Q: The target is the Mor transcription activator domain-containing protein from Acetobacter.

Target sequence: MTISAPHTISWLVDAVGDDVALQFLESCAGQRLTVPMKADGSRLASLYGEDVARAICARHGGLHWFVPTCKSWRVAHYARMGMTVNEMAQRAGITFQGVHALLKSGGGRPPRERSVDPRQPDLF

Starting antibody Fv, with heavy (HC) and light (LC) chains each numbered sequentially: VH: DVQLVESGGGLVQPGGSRKLSCAASGFTFSSYYMHWVRQAPEKGLEWVAYITRDGSLKYYADTVKGRFTISRDNPKNTLFLQMTSLRSEDTAMYYCARKYVSGSTVVRGMDVWGAGTTVTVSS VL: DIQLTQSPASLAVSLGQRVTISCRASESLTFFGFNFLQWYQQKPGQPPKLLIYAASNLESGVPARFSGSGSGTDFSLNIHPVEEDDIAMYFCQQKLNNPLTFGGGTKLEIK

Computed backbone of the complex, before any changes:
Amino acid sequence: MTISAPHTISWLVDAVGDDVALQFLESCAGQRLTVPMKADGSRLASLYGEDVARAICARHGGLHWFVPTCKSWRVAHYARMGMTVNEMAQRAGITFQGVHALLKSGGGRPPRERSVDPRQPDLF
Amino acid sequence: DVQLVESGGGLVQPGGSRKLSCAASGFTFSSYYMHWVRQAPEKGLEWVAYITRDGSLKYYADTVKGRFTISRDNPKNTLFLQMTSLRSEDTAMYYCARKYVSGSTVVRGMDVWGAGTTVTVSS
Amino acid sequence: DIQLTQSPASLAVSLGQRVTISCRASESLTFFGFNFLQWYQQKPGQPPKLLIYAASNLESGVPARFSGSGSGTDFSLNIHPVEEDDIAMYFCQQKLNNPLTFGGGTKLEIK
């Protein structure tokens, strides 16, 4: 399954995958980060993991970076996961009506469905 | 084996309180959303509430909002439903059910249900 | 609130025939290309059993004679061929908006 990431975050998604990038955005979206020059031993690596920190430092090392909100992309993933619109709204930090507006604005382009065994939850 | 077992039902007077429990076994409880669903005698199914994996978000049907509280104790693999201000229309079989929500899957249903526990609200 | 209307409310068919149960939603259940509609089977004295999730995906352990289809507001559960073990109530359920809601149910009997 592929839900296209916006240009502002696609480089991170390419490096660490959708789920890890989504978790990072849930923590940091809309905030300004002071990005260290290198990932090793950084607070960024301690908080979000080595792979995330390396990707961010490679792109924005030594800079201030305003983390994009990516609301449309996040809502599309929440929908894929089967969250209710009410929960999508809570997690994306927008209103119930805002979630529906994202669908109408074309940010709701249907993603290609991933062929995943529905029983994978039993692996936990 | 994956199992959910409800308990705590029984007879209660109108205006009374009751706390239901749902004991989970055979799976990683903290990885699942949990639901309460009820069914009045000879009637259809009515969703009551659900709670997210870590308990951070809780949602209720309008018919129970303000009277019922869903909660979970992940270390003890237990789901709860605290019911207060009970009414005759709350008389039902109460089921707990799990639902998987993951970044690797698509929209899922409630795949495991308990056998239920009956709450009867009567004077 | 999203209402789900099932039809028929009950039916009786001969073994081996095809059954189609309809579920119509008051609002679209298709969101970002995903269908927020499930089907459950409930036999007397038992809890519901998940048959179909996301409108058309067969739950593990469910016989291939069950299938689901539809999108938007119109969904169907199909059973072919009908067997004795299929005597039950059938419910559709939406999970798009709170409150989550079930259809009124369809009772299937064998003639």

A: All structures and outcomes here are computed predictions, with no laboratory measurement behind them.

Q: HC Tyr32 has no steady target contact, while HC Val107 makes a backbone hydrogen bond with target Arg80 and rests against Gly82. True or false: HC p.Tyr32Glu with HC p.Val107Thr is predicted to favor binding over the start.

A: False; predicted binding is far weaker, with no reliable pose. Threonine could keep the backbone bond, so added polarity at either position may be responsible.

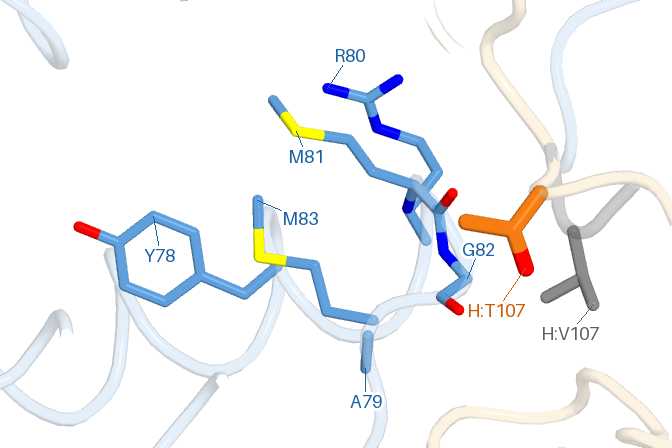
HC p.Val107Thr overlaid on the starting pose near target Arg80 and Gly82, with the old side chain gray, the new orange and target residues blue. The close-ups each come from a single predicted structure, whose polar contacts are dashed; the text goes by what most predictions agree on, which may be fewer bonds.

Q: LC Phe31 sits among target Val85, Met88, Val99 and Leu103. Is the LC p.Phe31Tyr variant expected to bind less well than the start?

A: Yes, much weaker binding is predicted. No convincing complex emerges. In this arrangement, the hydrophobic pocket probably accommodates a hydroxyl poorly.

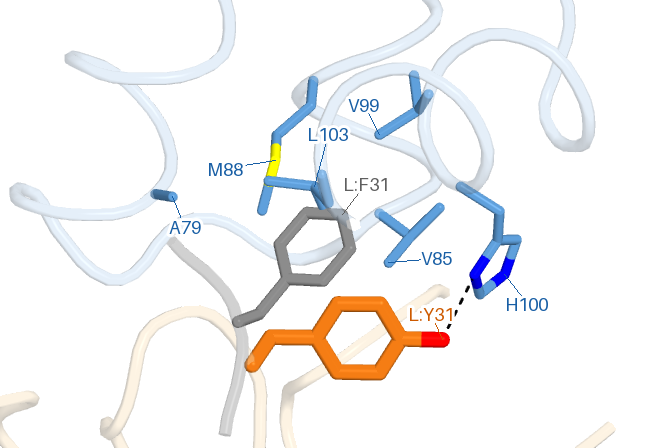
LC p.Phe31Tyr with target Val85, Met88, Val99 and Leu103.

Q: HC Tyr33 hydrogen-bonds to target Glu87 and Arg91, and the HC Gly103 backbone to Arg80. Is HC p.Tyr33Trp with HC p.Gly103Arg a poorer predicted binder?

A: Yes, far poorer. HC Arg103 keeps the backbone bond and reaches target Asp19, Met81 and Phe124. HC Trp33 touches target Met83 and Glu87 but loses both hydrogen bonds, a plausible cost, though neither edit is isolated.

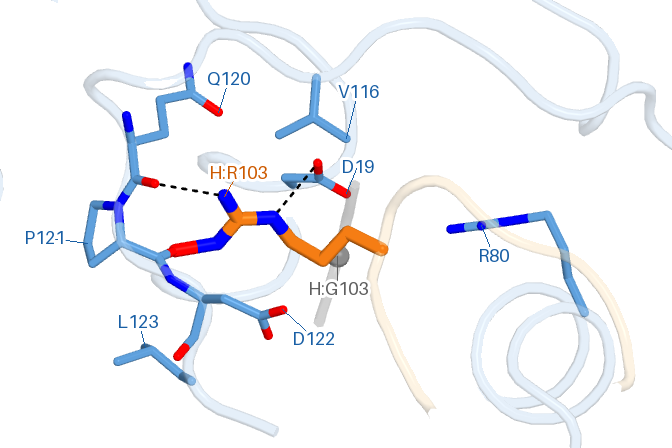
HC p.Gly103Arg with target Asp19 and Arg80.

Q: HC Thr28 has no steady contact, and HC Ser102 grazes target Arg80 and Met81. Does HC p.Thr28Ser with HC p.Ser102Tyr lose predicted affinity?

A: Yes, a great deal, and the pose is uncertain. A bulky ring might disturb HC CDR3, but such sparse contacts settle nothing.

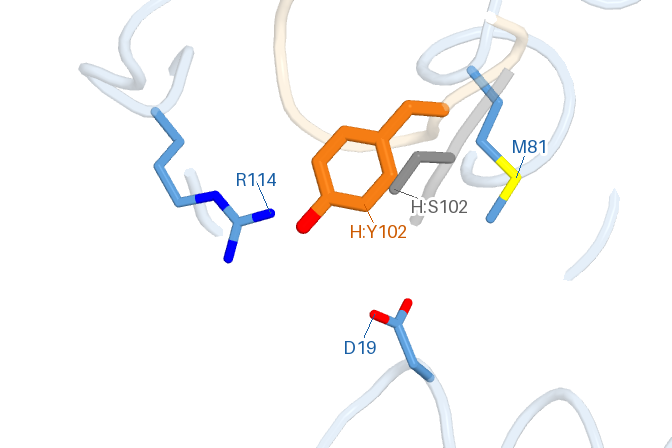
HC p.Ser102Tyr overlaid on the starting pose near target Asp19 and Met81.

Q: HC Tyr33 bonds to target Glu87 and Arg91, whereas HC Tyr100 has no steady contact. True or false: HC p.Tyr33Gln with HC p.Tyr100Thr would favor binding in the model.

A: False; it is predicted to strongly disfavor binding, leaving no dependable pose. Both variants replacing HC Tyr33 fare badly, suggesting that its ring and hydroxyl matter, although each carries another edit.

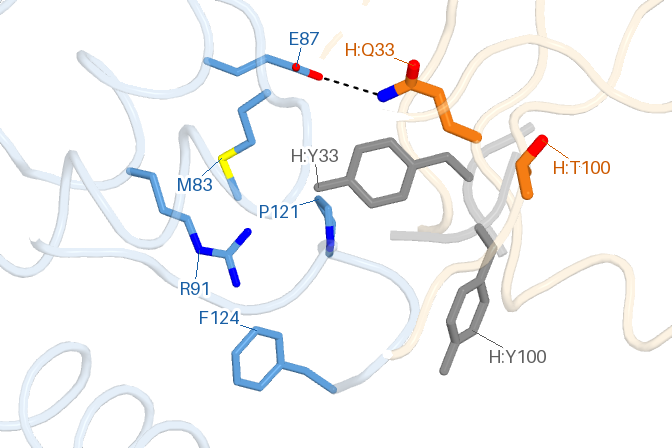
HC p.Tyr33Gln and p.Tyr100Thr with target Glu87, Arg91 and Pro121.

Q: HC Gly103 bonds to target Arg80 through its backbone, and LC Phe32 contacts target Val75, Ala76, Ala79, Gly107 and Gly108. Is weaker binding expected from HC p.Gly103Ser with LC p.Phe32Tyr?

A: No, comparable binding is predicted, and the start remains the best design so far. HC Ser103 adds a hydrogen bond to target Asp19, while LC Tyr32 lies against target Ala76, Leu103 and Gly108. The edits may be individually neutral or may cancel out.

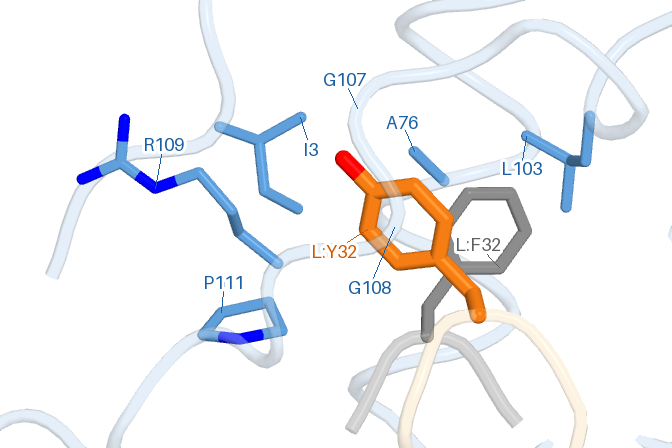
LC p.Phe32Tyr with target Ala76, Leu103 and Gly108.

Q: HC Gly103 offers only that backbone bond. Is HC p.Gly103Phe alone a poorer predicted binder?

A: No, it is predicted to be a better one and becomes the best design so far. The bond survives, and the ring settles against target Asp18, Asp19, Leu22 and His77. It likely helps by burying surface that glycine cannot reach.

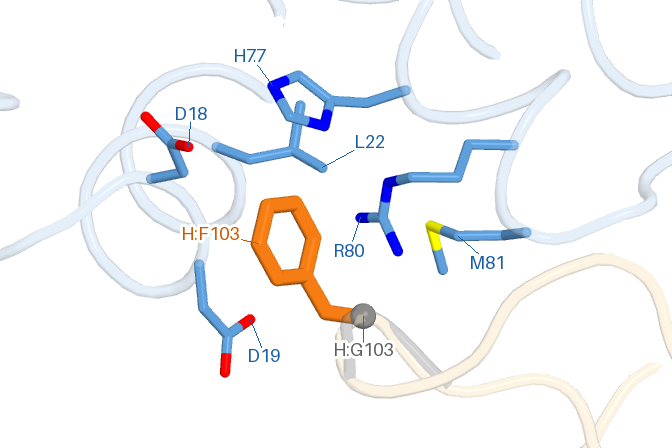
HC p.Gly103Phe with target Asp18, Asp19, Leu22, His77 and Arg80.

Q: HC Phe103 covers that patch, and LC Leu96 touches target Val85 and forms a backbone bond with it. Does HC p.Phe103Ile with LC p.Leu96Asp lose predicted affinity?

A: Yes, heavily, and no clear pose remains. Branched isoleucine may fit worse than a flat ring, or aspartate may sit badly beside target Val85.

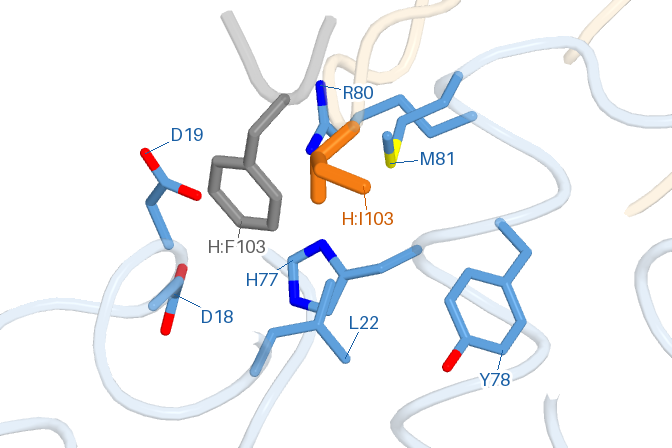
HC p.Phe103Ile overlaid on the earlier pose near target Asp19, Leu22 and His77.

Q: LC Phe31 still occupies the pocket between target Val85 and Leu103. True or false: LC p.Phe31Trp would favor modelled binding over the best design so far.

A: False; it would sharply disfavor modelled binding. The complex is not reliably placed, perhaps because the larger ring crowds the pocket in this arrangement.

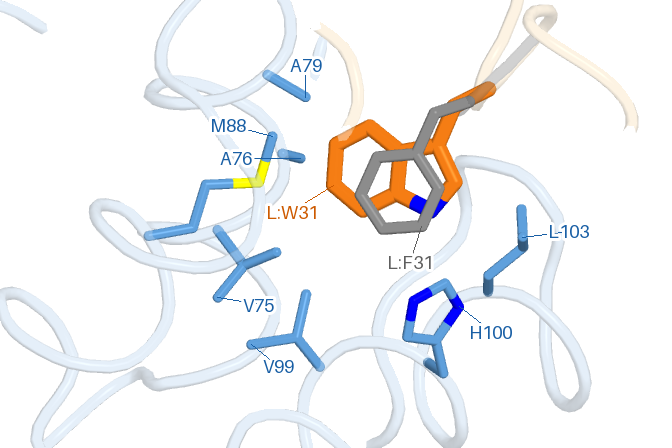
LC p.Phe31Trp overlaid on the earlier pose near target Met88, Val99 and Leu103.

Q: The HC Thr105 backbone bonds to target Arg80, and LC Gly33 brushes target Met1. Is weaker binding expected from HC p.Thr105His with LC p.Gly33Asp?

A: Yes, predicted binding is far weaker. The pose shifts, HC His105 only skims target Arg80 and Met81, and LC Asp33 finds no steady partner. The backbone bond disappears and LC Phe34 leaves target Ala79, so either edit may be distorting its loop.

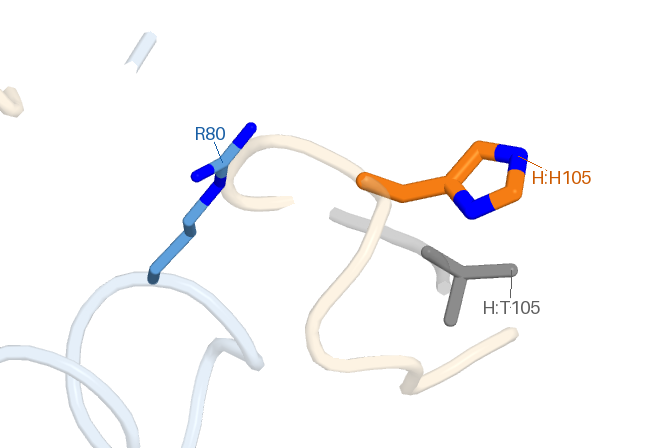
HC p.Thr105His with target Arg80.

Q: LC Phe31 fills its hydrophobic pocket, and LC Asn97 rests on target Phe96. Is LC p.Phe31Arg with LC p.Asn97Leu a poorer predicted binder?

A: Yes, much poorer, without a trustworthy pose. Burying arginine's charge is a likely penalty, though the leucine could contribute.

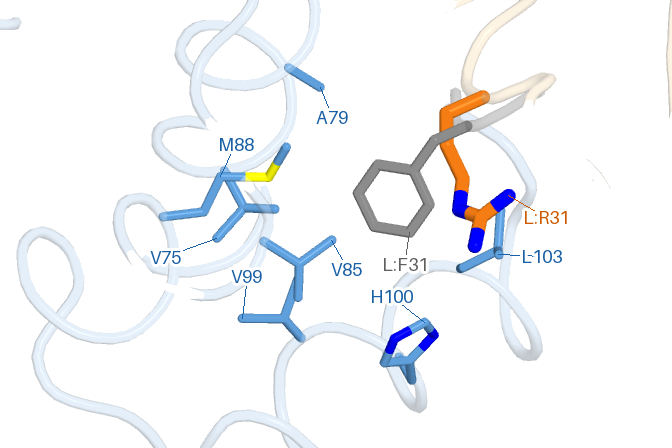
LC p.Phe31Arg overlaid on the earlier pose near target Val85, Met88 and Leu103.

Q: LC Phe34 lies against target Met1, Ala79 and Arg80. Does LC p.Phe34Gln lose predicted affinity?

A: Yes, the loss is large and the pose doubtful. A flexible amide probably cannot replace the ring's broad nonpolar face.

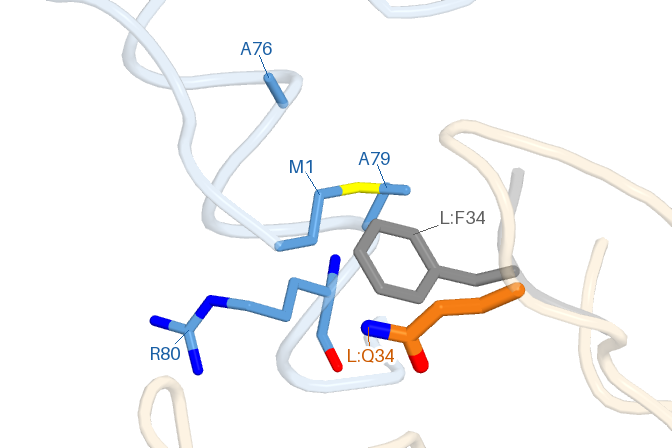
LC p.Phe34Gln overlaid on the earlier pose near target Met1, Ala79 and Arg80.

Q: HC Tyr59 contacts target Asn86 and Glu87 and hydrogen-bonds to Gln90. True or false: HC p.Tyr59Gln is predicted to favor binding.

A: False; predicted binding falls steeply, with no settled pose. Glutamine can also hydrogen-bond, so tyrosine's rigid shape and reach seem to matter.

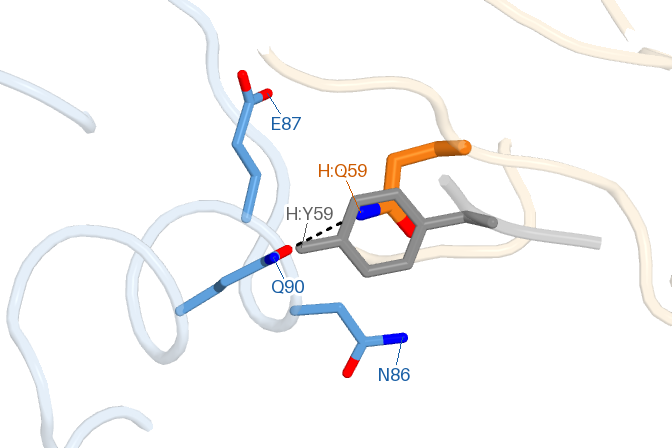
HC p.Tyr59Gln with target Asn86, Glu87 and Gln90.

Q: LC Phe31 touches target Val85, Met88, Val99 and Leu103, and LC Leu96 meets target Val85 through packing and a backbone bond. Is weaker binding expected from LC p.Phe31Leu with LC p.Leu96Arg?

A: No; better binding is predicted, and both edits enter the best design so far. The pose shifts: LC Leu31 contacts target His100 and Leu103, and LC Arg96 keeps only the backbone bond. HC Tyr100 gains target Pro121 and LC Phe34 gains Pro111, while HC Tyr59 loses Asn86 and LC Phe32 loses Val75 and Ala79. The new seating may explain the gain, but neither edit can be credited alone.

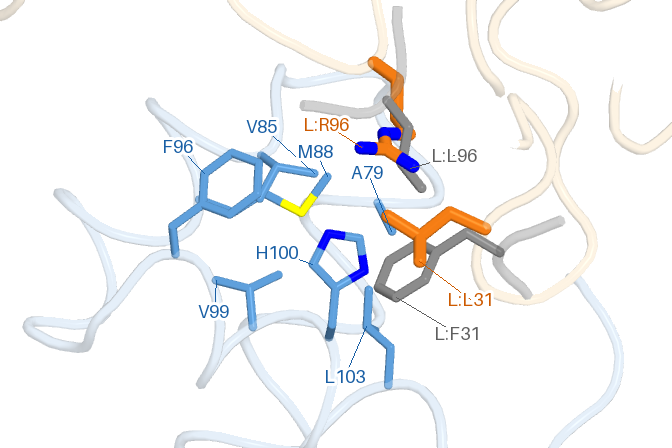
LC p.Phe31Leu and p.Leu96Arg with target Val85, His100 and Leu103.

Q: HC Tyr100 now touches target Pro121 and bonds to the Asp122 backbone, while LC Lys95 touches target Gly82. Is HC p.Tyr100Asp with LC p.Lys95Gln a poorer predicted binder?

A: No, it is predicted to be better, and becomes the best design so far. LC Gln95 hydrogen-bonds to the target Gly82 backbone, HC Asp100 has no steady contact, and LC Phe34 leaves target Pro111. The new bond may help, though it is not isolated, and the lost contacts appear dispensable.

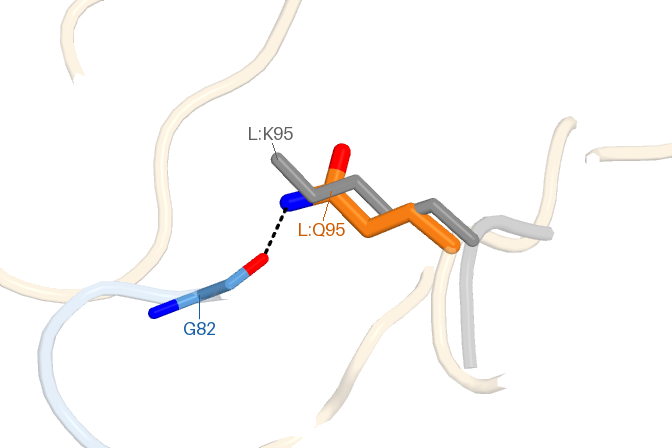
LC p.Lys95Gln with target Gly82.

Q: LC Leu31 rests on target His100 and Leu103. Does LC p.Leu31Tyr lose predicted affinity?

A: No, predicted affinity is about the same, and leucine stays. Tyrosine keeps both contacts and hydrogen-bonds to target His100, while LC Phe32 gains target Gly106. The same residue is very costly in the starting design, so the shifted pose probably gives this position more room.

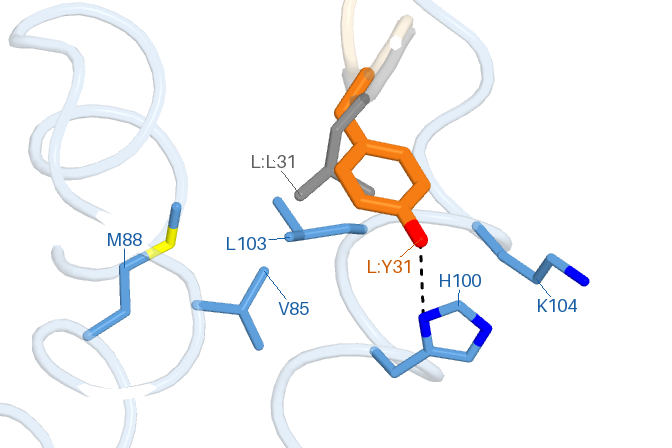
LC p.Leu31Tyr with target His100 and Leu103.

Q: From the same leucine on target His100 and Leu103, true or false: LC p.Leu31Gln would favor modelled binding.

A: False; modelled binding is essentially unaffected, so the edit is not kept. Glutamine touches only target Leu103, suggesting that this position now contributes little.

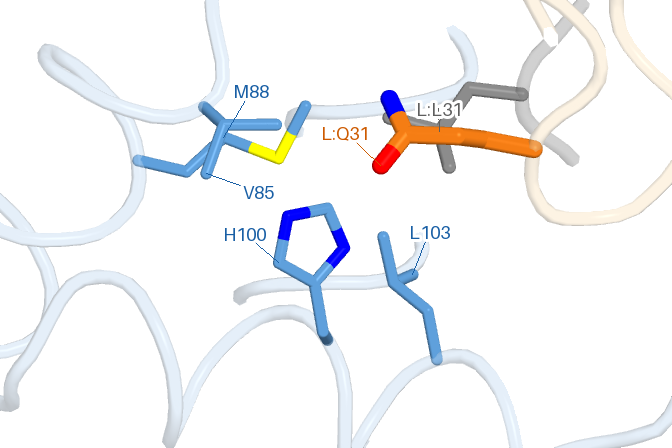
LC p.Leu31Gln with target His100 and Leu103.

Q: Which design is best overall?

A: The one carrying HC p.Tyr100Asp and p.Gly103Phe with LC p.Phe31Leu, p.Lys95Gln and p.Leu96Arg. It is predicted to bind far better than the start, with a confidently modelled interface.

Final sequence: VH: DVQLVESGGGLVQPGGSRKLSCAASGFTFSSYYMHWVRQAPEKGLEWVAYITRDGSLKYYADTVKGRFTISRDNPKNTLFLQMTSLRSEDTAMYYCARKDVSFSTVVRGMDVWGAGTTVTVSS VL: DIQLTQSPASLAVSLGQRVTISCRASESLTLFGFNFLQWYQQKPGQPPKLLIYAASNLESGVPARFSGSGSGTDFSLNIHPVEEDDIAMYFCQQQRNNPLTFGGGTKLEIK

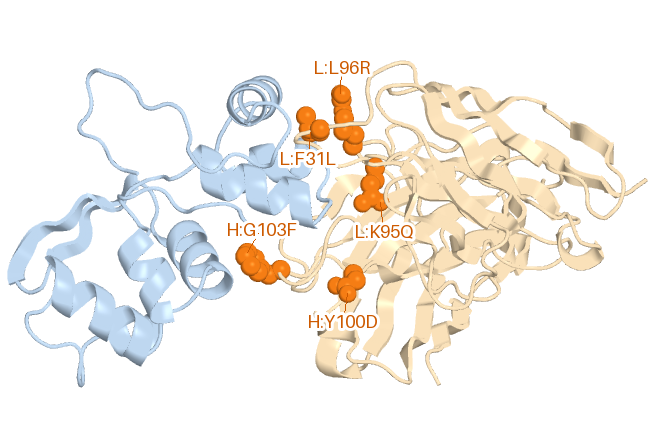
The final complex, with the target pale blue, the binder pale orange and side chains differing from the start as orange spheres.

Q: What does this target want from a binder?

A: The predictions favor aromatic side chains around a core of backbone hydrogen bonds. HC residues 103, 105 and 107 bond to target Arg80, LC residue 96 to Val85, and LC Asn98 to Asn86. HC Tyr33, Tyr50 and Tyr59 supply rings and hydroxyls for target Thr84, Glu87, Gln90 and Arg91, while LC Phe34 and Phe36 cover target Ala79 and its neighbors.

The clearest single gain is phenylalanine at HC 103, against target Leu22 and His77. Leucine at LC 31 with arginine at LC 96 is favored as a pair, as is glutamine at LC 95 with aspartate at HC 100.

The predictions disfavor glutamine at LC 34 or HC 59 and, less certainly, replacing HC Tyr33 or Thr105. At LC 31, avoid enlarging phenylalanine while it sits in the hydrophobic pocket; in the shifted pose, leucine, tyrosine and glutamine serve about equally.